Shaping a minibinder against a Chlorobiota nucleotidyltransferase family protein

The starting design is a helical minibinder of 68 residues that rests its second and third helices against loops and strands of the target, a nucleotidyltransferase family protein from a Chlorobiota bacterium.

Target sequence: MPVFDLLKRITGIFKSLNIPYMLSGSMAMNFYSVTRATRDIDIVVHIQEKNIENFISNLNDFYFNKETIKKEIRKKGMFNIIDFKSGFKVDIIILKDTDYFLQAFKNKKISNELGYEIYVISLEDLILSKILWIQQLQSEKQKEDIKMLLNSDNIDIQYINKWINNLNLNTFGLI

Starting binder sequence: QSVEELIEELRELINELEERVTDKTLKEQVEGFFALLDQIEEDRDEMSEEQIKDYLRRMIAGVEEMLQ

Modelled complex:
């Protein structure tokens, strides 16, 4: 599967450079028994400005805009890179220095389900990330994803509710 | 080989791949390659000719491999 080959290559780069990361977005749902056919790879990374040049020097297989990468890392935003081999893009989200995003990054899990170590957003934080996304743009697909994830076993609903209240999030009746 | 010749060669290869594709994953890759080519063309004034040619040649090689 080309998208899983891409996932291995990009997480391999982060690992080799000691850049902490976690897989998020719809691809991460596959680690929680919610099959989602997606070509979108979303990765949260903790990268510092001093490491930008080293990071860029390892992107030989990707199309990217160097000035955009520098700008977005400095402002803790997001950018994409595009894989020449597959045509698929990777969305790279820079870790924000707020209490919630730091907690979510701390909660990341190690998985070996793909035959190698990969860091993945926790179930609860995946749910919260989708709730955060629908604050900006409501999507029936995102709401369906939230419902499917909420049917998982052993959900820490108190943790989710804590952050919903702390961040004053509208759940649109989903929780 | 000029940038324009490389772009035309690449479009022809992506079109050939598109005509052969019946699989959803490969269809999404074709869409991704068209989008990437469009992005390179939009960014053309921000890059050197040598860098553009390098990107186009990499894409050509990738699409040719898929056509094997």
């Amino acid at each position: 599967m080309p998208v899983f080959d891409l996932l291995k290559r990009i997480t391999g780069i982060f690992k080799s450079l000691n850049i902490p990361y976690m897989l998020s977005g719809s691809m991460a749902m596959n680690f929680y028994s919610v099959t989602r056919a997606t070509r979108d790879i979303d990765i949260v990374v903790h990268i510092q400005e001093k490491n930008i040049e080293n990071f860029i020097s390892n992107l030989n297989d990707f199309y990217f805009n160097k000035e955009t990468i520098k700008k977005e890392i400095r402002k803790k935003g997001m950018f994409n890179i595009i894989d020449f081999k597959s045509g698929f893009k990777v969305d790279i989200i820079i870790l924000k220095d707020t209490d919630y995003f730091l907690q979510a990054f701390k909660n990341k899990k190690i998985s070996n389900e793909l035959g190698y170590e990969i860091y993945v957003i926790s179930l609860e934080d995946l749910i919260l990330s989708k709730i955060l996304w629908i604050q900006q743009l409501q999507s029936e697909k995102q709401k369906e994803d939230i419902k499917m994830l909420l049917n998982s076993d052993n959900i820490d609903i108190q943790y989710i509710n804590k952050w919903i209240n702390n961040l004053n999030l509208n759940t649109f009746g989903l929780i | 080989q000029s940038v324009e010749e490389l772009i035309e060669e690449l479009r022809e290869l992506i079109n050939e791949l598109e005509e052969r594709v019946t699989d959803k994953t490969l269809k999404e890759q074709v869409e991704g390659f068209f989008a990437l080519l469009d992005q390179i063309e939009e960014d053309r004034d921000e890059m050197s000719e040598e860098q553009i040619k390098d990107y186009l040649r990499r894409m050509i090689a990738g699409v040719e491999e898929m056509l094997q």

Every structure and outcome here comes from computer prediction, with nothing measured at the bench.

At one end of helix 2, binder Thr25, Glu28 and Gln29 cover target Pro2, Arg39 and Phe88, and binder Glu31 forms a salt bridge with that arginine. Binder Phe33 lies across target Lys85, Ser86 and Gly87. Farther along, binder Leu36, Gln39, Ile40, Asp43, Met47 and Tyr55 surround target Tyr63, while binder Glu46 hydrogen bonds to target Asn65. From helix 3, Tyr55, Arg58 and Met59 meet target Phe84. Each step is compared with the parent, the best design so far.

Q: What does reversing a charge in the binder's helix 2 with Glu28→Lys do?

A: Predicted affinity decreases. The glutamate rests against target Arg39 and Phe88, whereas the lysine variant cannot be placed reliably. A positive charge beside the arginine is probably repelled. Glu28 stays.

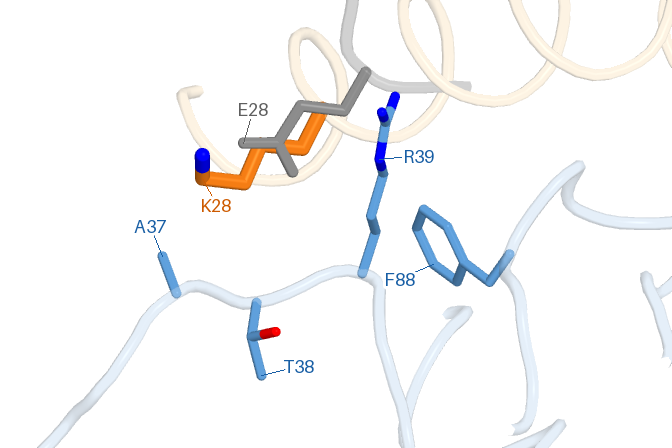
Glu28→Lys near target Arg39 and Phe88, with the old side chain gray, the new one orange and target residues blue. These views use one predicted model apiece and draw its polar contacts as dashes; the discussion ignores those that don't recur across predictions.

Q: And Leu36→Asn, in the middle of that helix?

A: This lowers predicted affinity, so the leucine is kept. It touches target Tyr63, Ile82 and Phe84 together, and with asparagine no clear binding pose emerges. An amide is likely a poor match for this hydrophobic patch, where it would have to shed water for little return.

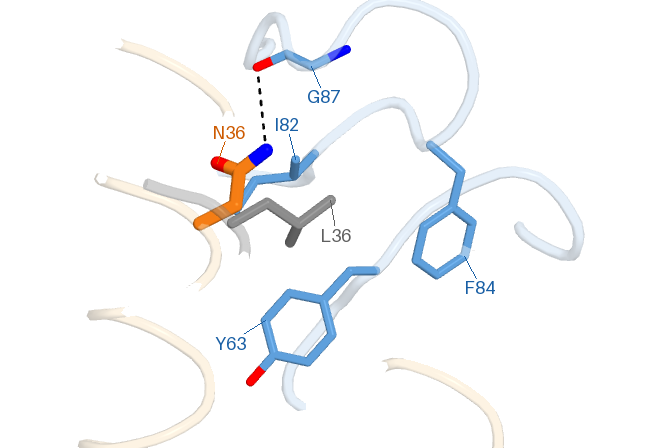
Leu36→Asn among target Tyr63, Ile82, Phe84 and Gly87.

Q: What happens with Ile40→Asp in helix 2 and Arg58→Asp in helix 3?

A: Predicted affinity decreases sharply, and the parent stands. Ile40 contacts target Tyr63, while Arg58 lies on target Phe84 and hydrogen bonds to the backbone of target Asn60. The variant's placement is uncertain. Short, charged side chains may cover those rings badly, but the two effects cannot be separated.

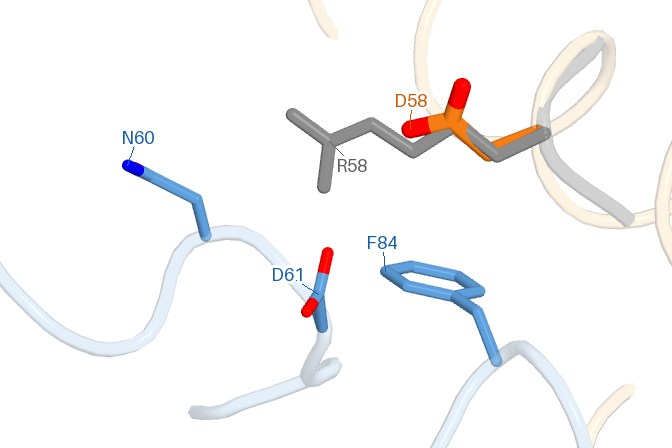
Arg58→Asp overlaid on the parent's pose, with target Asn60, Asp61 and Phe84.

Q: How does Arg58→Leu fare alone?

A: Predicted affinity is essentially unchanged. Leucine keeps the contact with target Phe84 but loses the hydrogen bond to target Asn60, and binder Glu31 loses its salt bridge too. This suggests that covering the ring matters more than either polar link. With no gain, Arg58 remains.

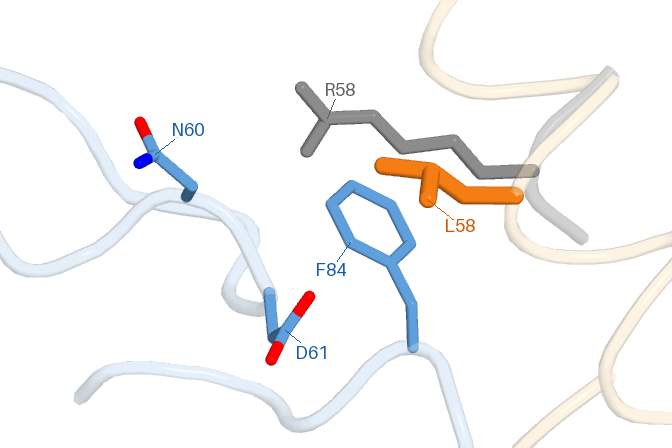
Arg58→Leu beside target Asn60, Asp61 and Phe84.

Q: What about Ile40→Trp, Asp43→Trp and Tyr55→Leu together?

A: There is a large decrease in predicted affinity. All three original residues meet target Tyr63, Asp43 through a hydrogen bond, and Tyr55 also reaches target Phe84. Two tryptophans might crowd this site, though there is no dependable pose to confirm it. None of the mutations is kept.

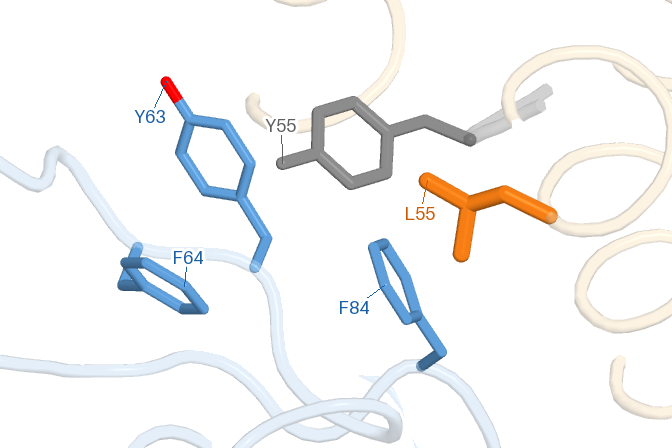
Tyr55→Leu with target Tyr63, Phe64 and Phe84.

Q: Suppose the mutation is Arg58→Ser. What then?

A: Predicted affinity decreases, and arginine stays. The variant has no settled position on the target. Since leucine can do without the hydrogen bond to target Asn60, the likelier problem is that serine is too short to cover target Phe84.

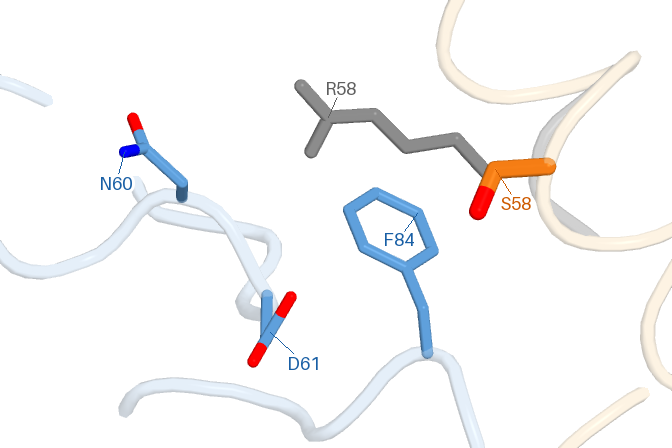
Arg58→Ser superimposed on the parent's pose, near target Asn60, Asp61 and Phe84.

Q: What follows from Ile40→Arg and Glu46→Met, both in helix 2?

A: Predicted affinity falls steeply, and the pair is dropped. A charge replaces the hydrophobic group against target Tyr63, and methionine cannot reproduce the glutamate's hydrogen bond to target Asn65. Either could be responsible, and the modelled complex is too uncertain to say more.

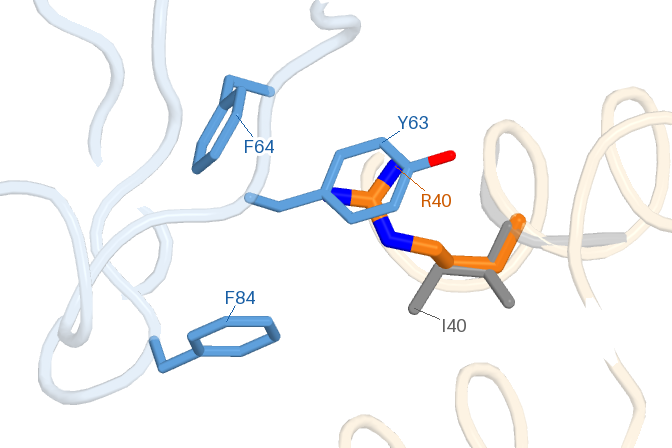
Ile40→Arg overlaid on the parent's pose, with target Tyr63, Phe64 and Phe84.

Q: What does shortening a side chain with Glu28→Asp do?

A: Predicted affinity increases, and this becomes the parent. Aspartate touches target Arg39 and Phe88 just as glutamate does, so the contacts alone do not explain the gain. Given the lysine result, a compact negative group may suit the space beside the arginine.

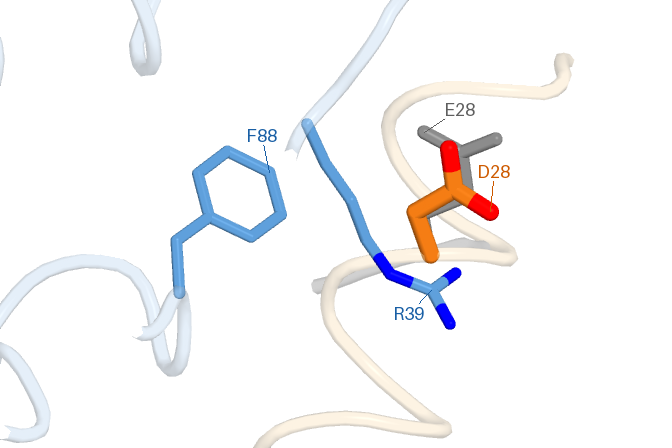
Glu28→Asp next to target Arg39 and Phe88.

Q: How does this parent respond to Gln29→Ser with Arg58→Tyr?

A: Its predicted affinity decreases greatly. In the parent, Gln29 contacts target Pro2 and Phe88 and hydrogen bonds to the backbone of target Ser86. Serine may lack that reach, and a rigid tyrosine may fit poorly by target Asn60 and Phe84. Without a trustworthy pose these remain guesses, and neither mutation is retained.

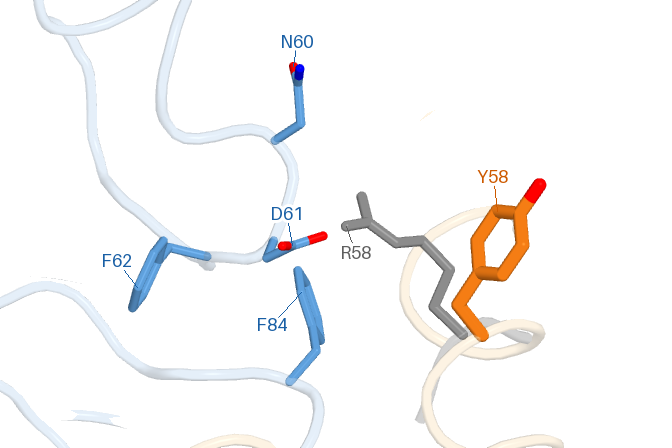
Arg58→Tyr placed on the parent's pose, with target Asn60, Asp61, Phe62 and Phe84.

Q: What comes of Glu31→Asp in helix 2, with Ile52→Thr and Tyr55→Asn in helix 3?

A: Predicted affinity increases, and all three carry forward. Asp31 gives up the salt bridge and only grazes target Arg39. Binder position 52 has no consistent target contact before or after, and Asn55 still lies against target Tyr63 and Phe84. The salt bridge appears dispensable, but the contacts do not reveal which mutation helps.

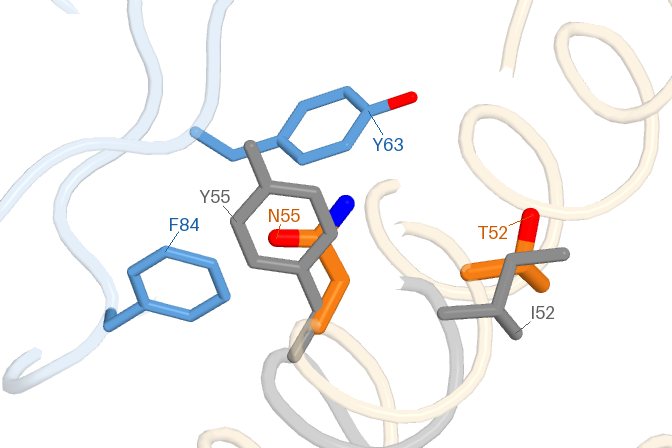
Tyr55→Asn and Ile52→Thr, with target Tyr63 and Phe84.

Q: What if Phe33→Met exchanges a ring in helix 2 for a flexible chain?

A: A large drop in predicted affinity follows. Phenylalanine covers target Lys85, Ser86 and Gly87, which methionine hardly reaches. New contacts from binder Gln39 to target Ile82 and binder Asp43 to target Tyr63 do not compensate. A flat ring probably suits the backbone surface around a glycine, and Phe33 stays.

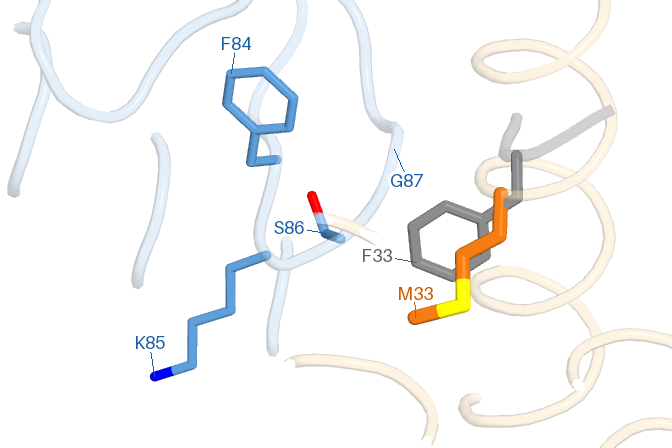
Phe33→Met beside target Phe84, Lys85, Ser86 and Gly87.

Q: How about Asn55→Ile, a hydrophobic side chain next to two target rings?

A: Predicted affinity decreases sharply, so Asn55 is kept. Both residues contact target Tyr63 and Phe84. Elsewhere, binder Arg58 gains a salt bridge to target Asp61, and a backbone hydrogen bond between binder Asp28 and target Arg39 disappears. The branched side chain may shift the binder's seating, but its own contacts do not explain the loss.

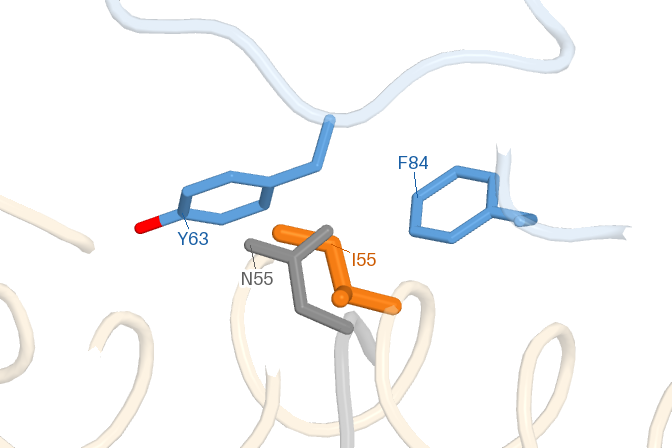
Asn55→Ile against target Tyr63 and Phe84.

Q: Where do Ile40→Glu, Met47→Gln and Arg58→His lead?

A: To much lower predicted affinity, leaving the parent in place. Ile40 and the binder loop's Met47 both offer nonpolar surface to target Tyr63, and both become polar. Histidine may also miss arginine's contacts with target Asn60 and Phe84. No reliable arrangement is found, and the blame cannot be divided.

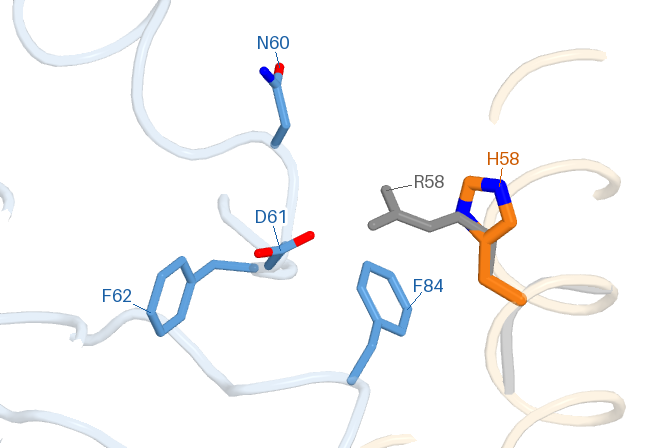
Arg58→His overlaid on the parent's pose, near target Asn60, Asp61, Phe62 and Phe84.

Q: And Arg58→Lys, which keeps the charge?

A: Predicted affinity increases, and Lys58 joins the parent. Like arginine, it hydrogen bonds to the backbone of target Asn60 and lies on target Phe84. Its hydrocarbon stem plausibly supplies the cover that leucine offers and serine lacks, though its advantage over arginine is not evident from the contacts.

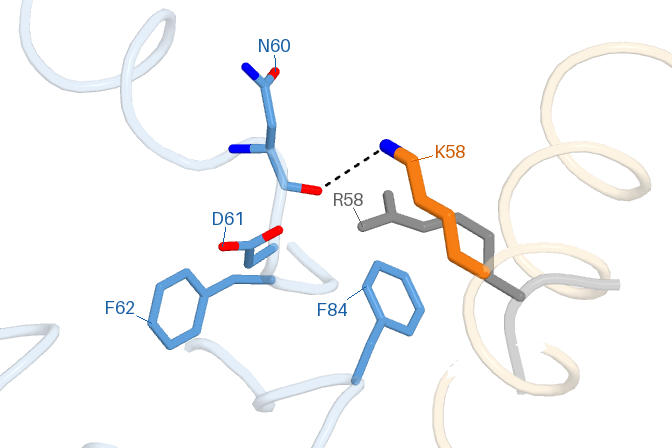
Arg58→Lys with target Asn60, Asp61, Phe62 and Phe84.

Q: What is the effect of Phe33→Ile?

A: Predicted affinity decreases by a wide margin, and Phe33 is retained. Isoleucine only brushes target Lys85, Ser86 and Gly87, and binder Gln29 loses its hydrogen bond to target Ser86. Taken with methionine, this suggests that hydrophobicity without the ring's breadth is not enough.

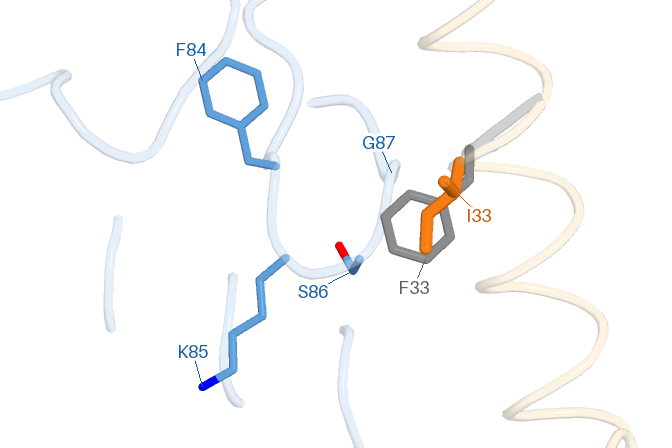
Phe33→Ile near target Phe84, Lys85, Ser86 and Gly87.

Q: What do Gln29→Asn and Asp43→Ile, far apart along helix 2, do together?

A: They bring a steep decrease in predicted affinity and are discarded. Asn29 holds on to target Ser86 and Phe88 but loses target Pro2. Ile43 cannot hydrogen bond to target Tyr63 and scarcely meets it, and binder Met47 loses that ring as well. Both ends of the interface seem to loosen, in unknown shares.

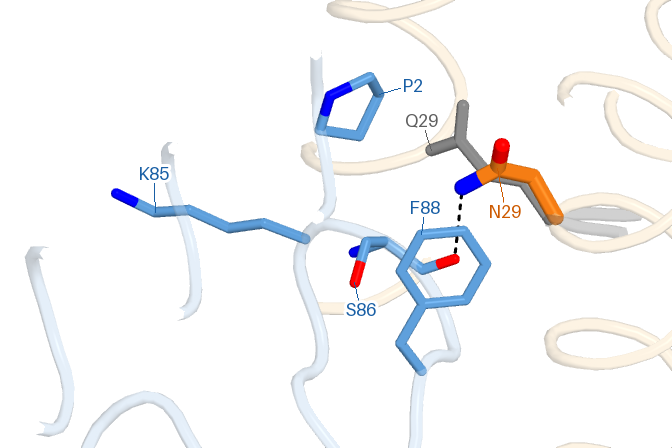
Gln29→Asn among target Pro2, Lys85, Ser86 and Phe88.

Q: What of a step pairing Met59→Ala and Glu65→Asn in the binder's helix 3?

A: Predicted affinity increases, and both are adopted. Ala59 still touches target Phe84. Binder Glu65 only skims target Lys85, and its replacement has no regular partner, while binder Lys58 loses its hydrogen bond to target Asn60. Less bulk might let the helix settle better, but neither mutation is tested alone.

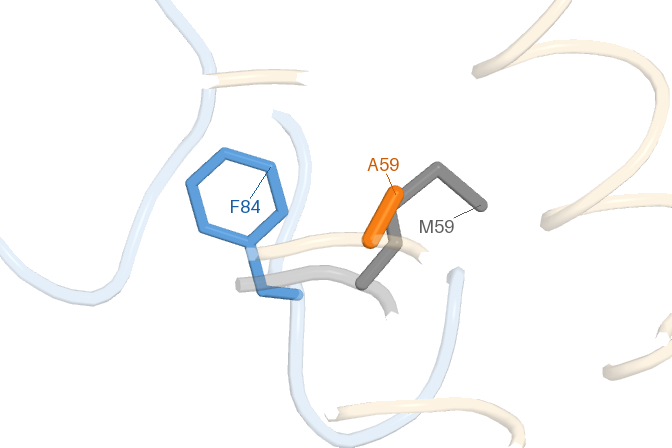
Met59→Ala beside target Phe84.

That design is the best overall, with predicted affinity far above the start and a confidently modelled interface. It carries Glu28→Asp, Glu31→Asp, Ile52→Thr, Tyr55→Asn, Arg58→Lys, Met59→Ala and Glu65→Asn.

Final binder sequence: QSVEELIEELRELINELEERVTDKTLKDQVDGFFALLDQIEEDRDEMSEEQTKDNLRKAIAGVENMLQ

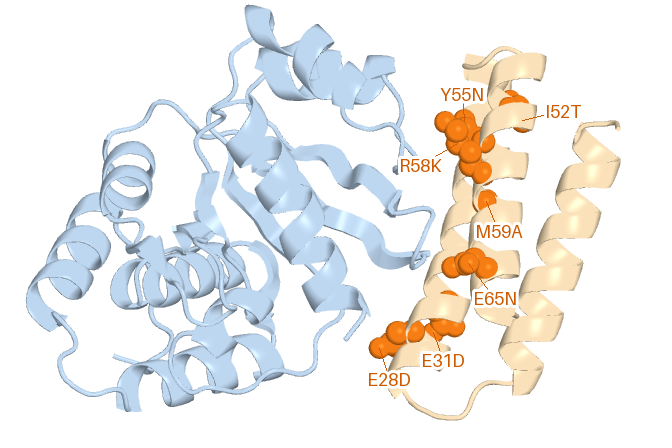
The whole final complex, with the target pale blue, the binder pale orange and side chains that differ from the start as orange spheres.

The predictions favor a binder that covers target Tyr63, Phe84 and the stretch through Phe88. At its center they favor an aromatic ring at binder position 33 and a hydrophobic leucine at 36. Beside target Arg39, they prefer a short acid at binder position 28, while the salt bridge from 31 seems optional. Over target Phe84, binder position 58 appears to need enough hydrocarbon to reach the ring, with lysine doing best. Binder Asn55 and Ala59 also fit there, although each arrives alongside other mutations.

The predictions weigh against lysine at binder position 28, methionine or isoleucine at 33, asparagine at 36, isoleucine at 55 and serine at 58. On the weaker evidence of combined mutations, they also favor keeping the reach of binder Gln29, the nonpolar Ile40 and Met47, and the hydrogen-bonding Asp43 and Glu46.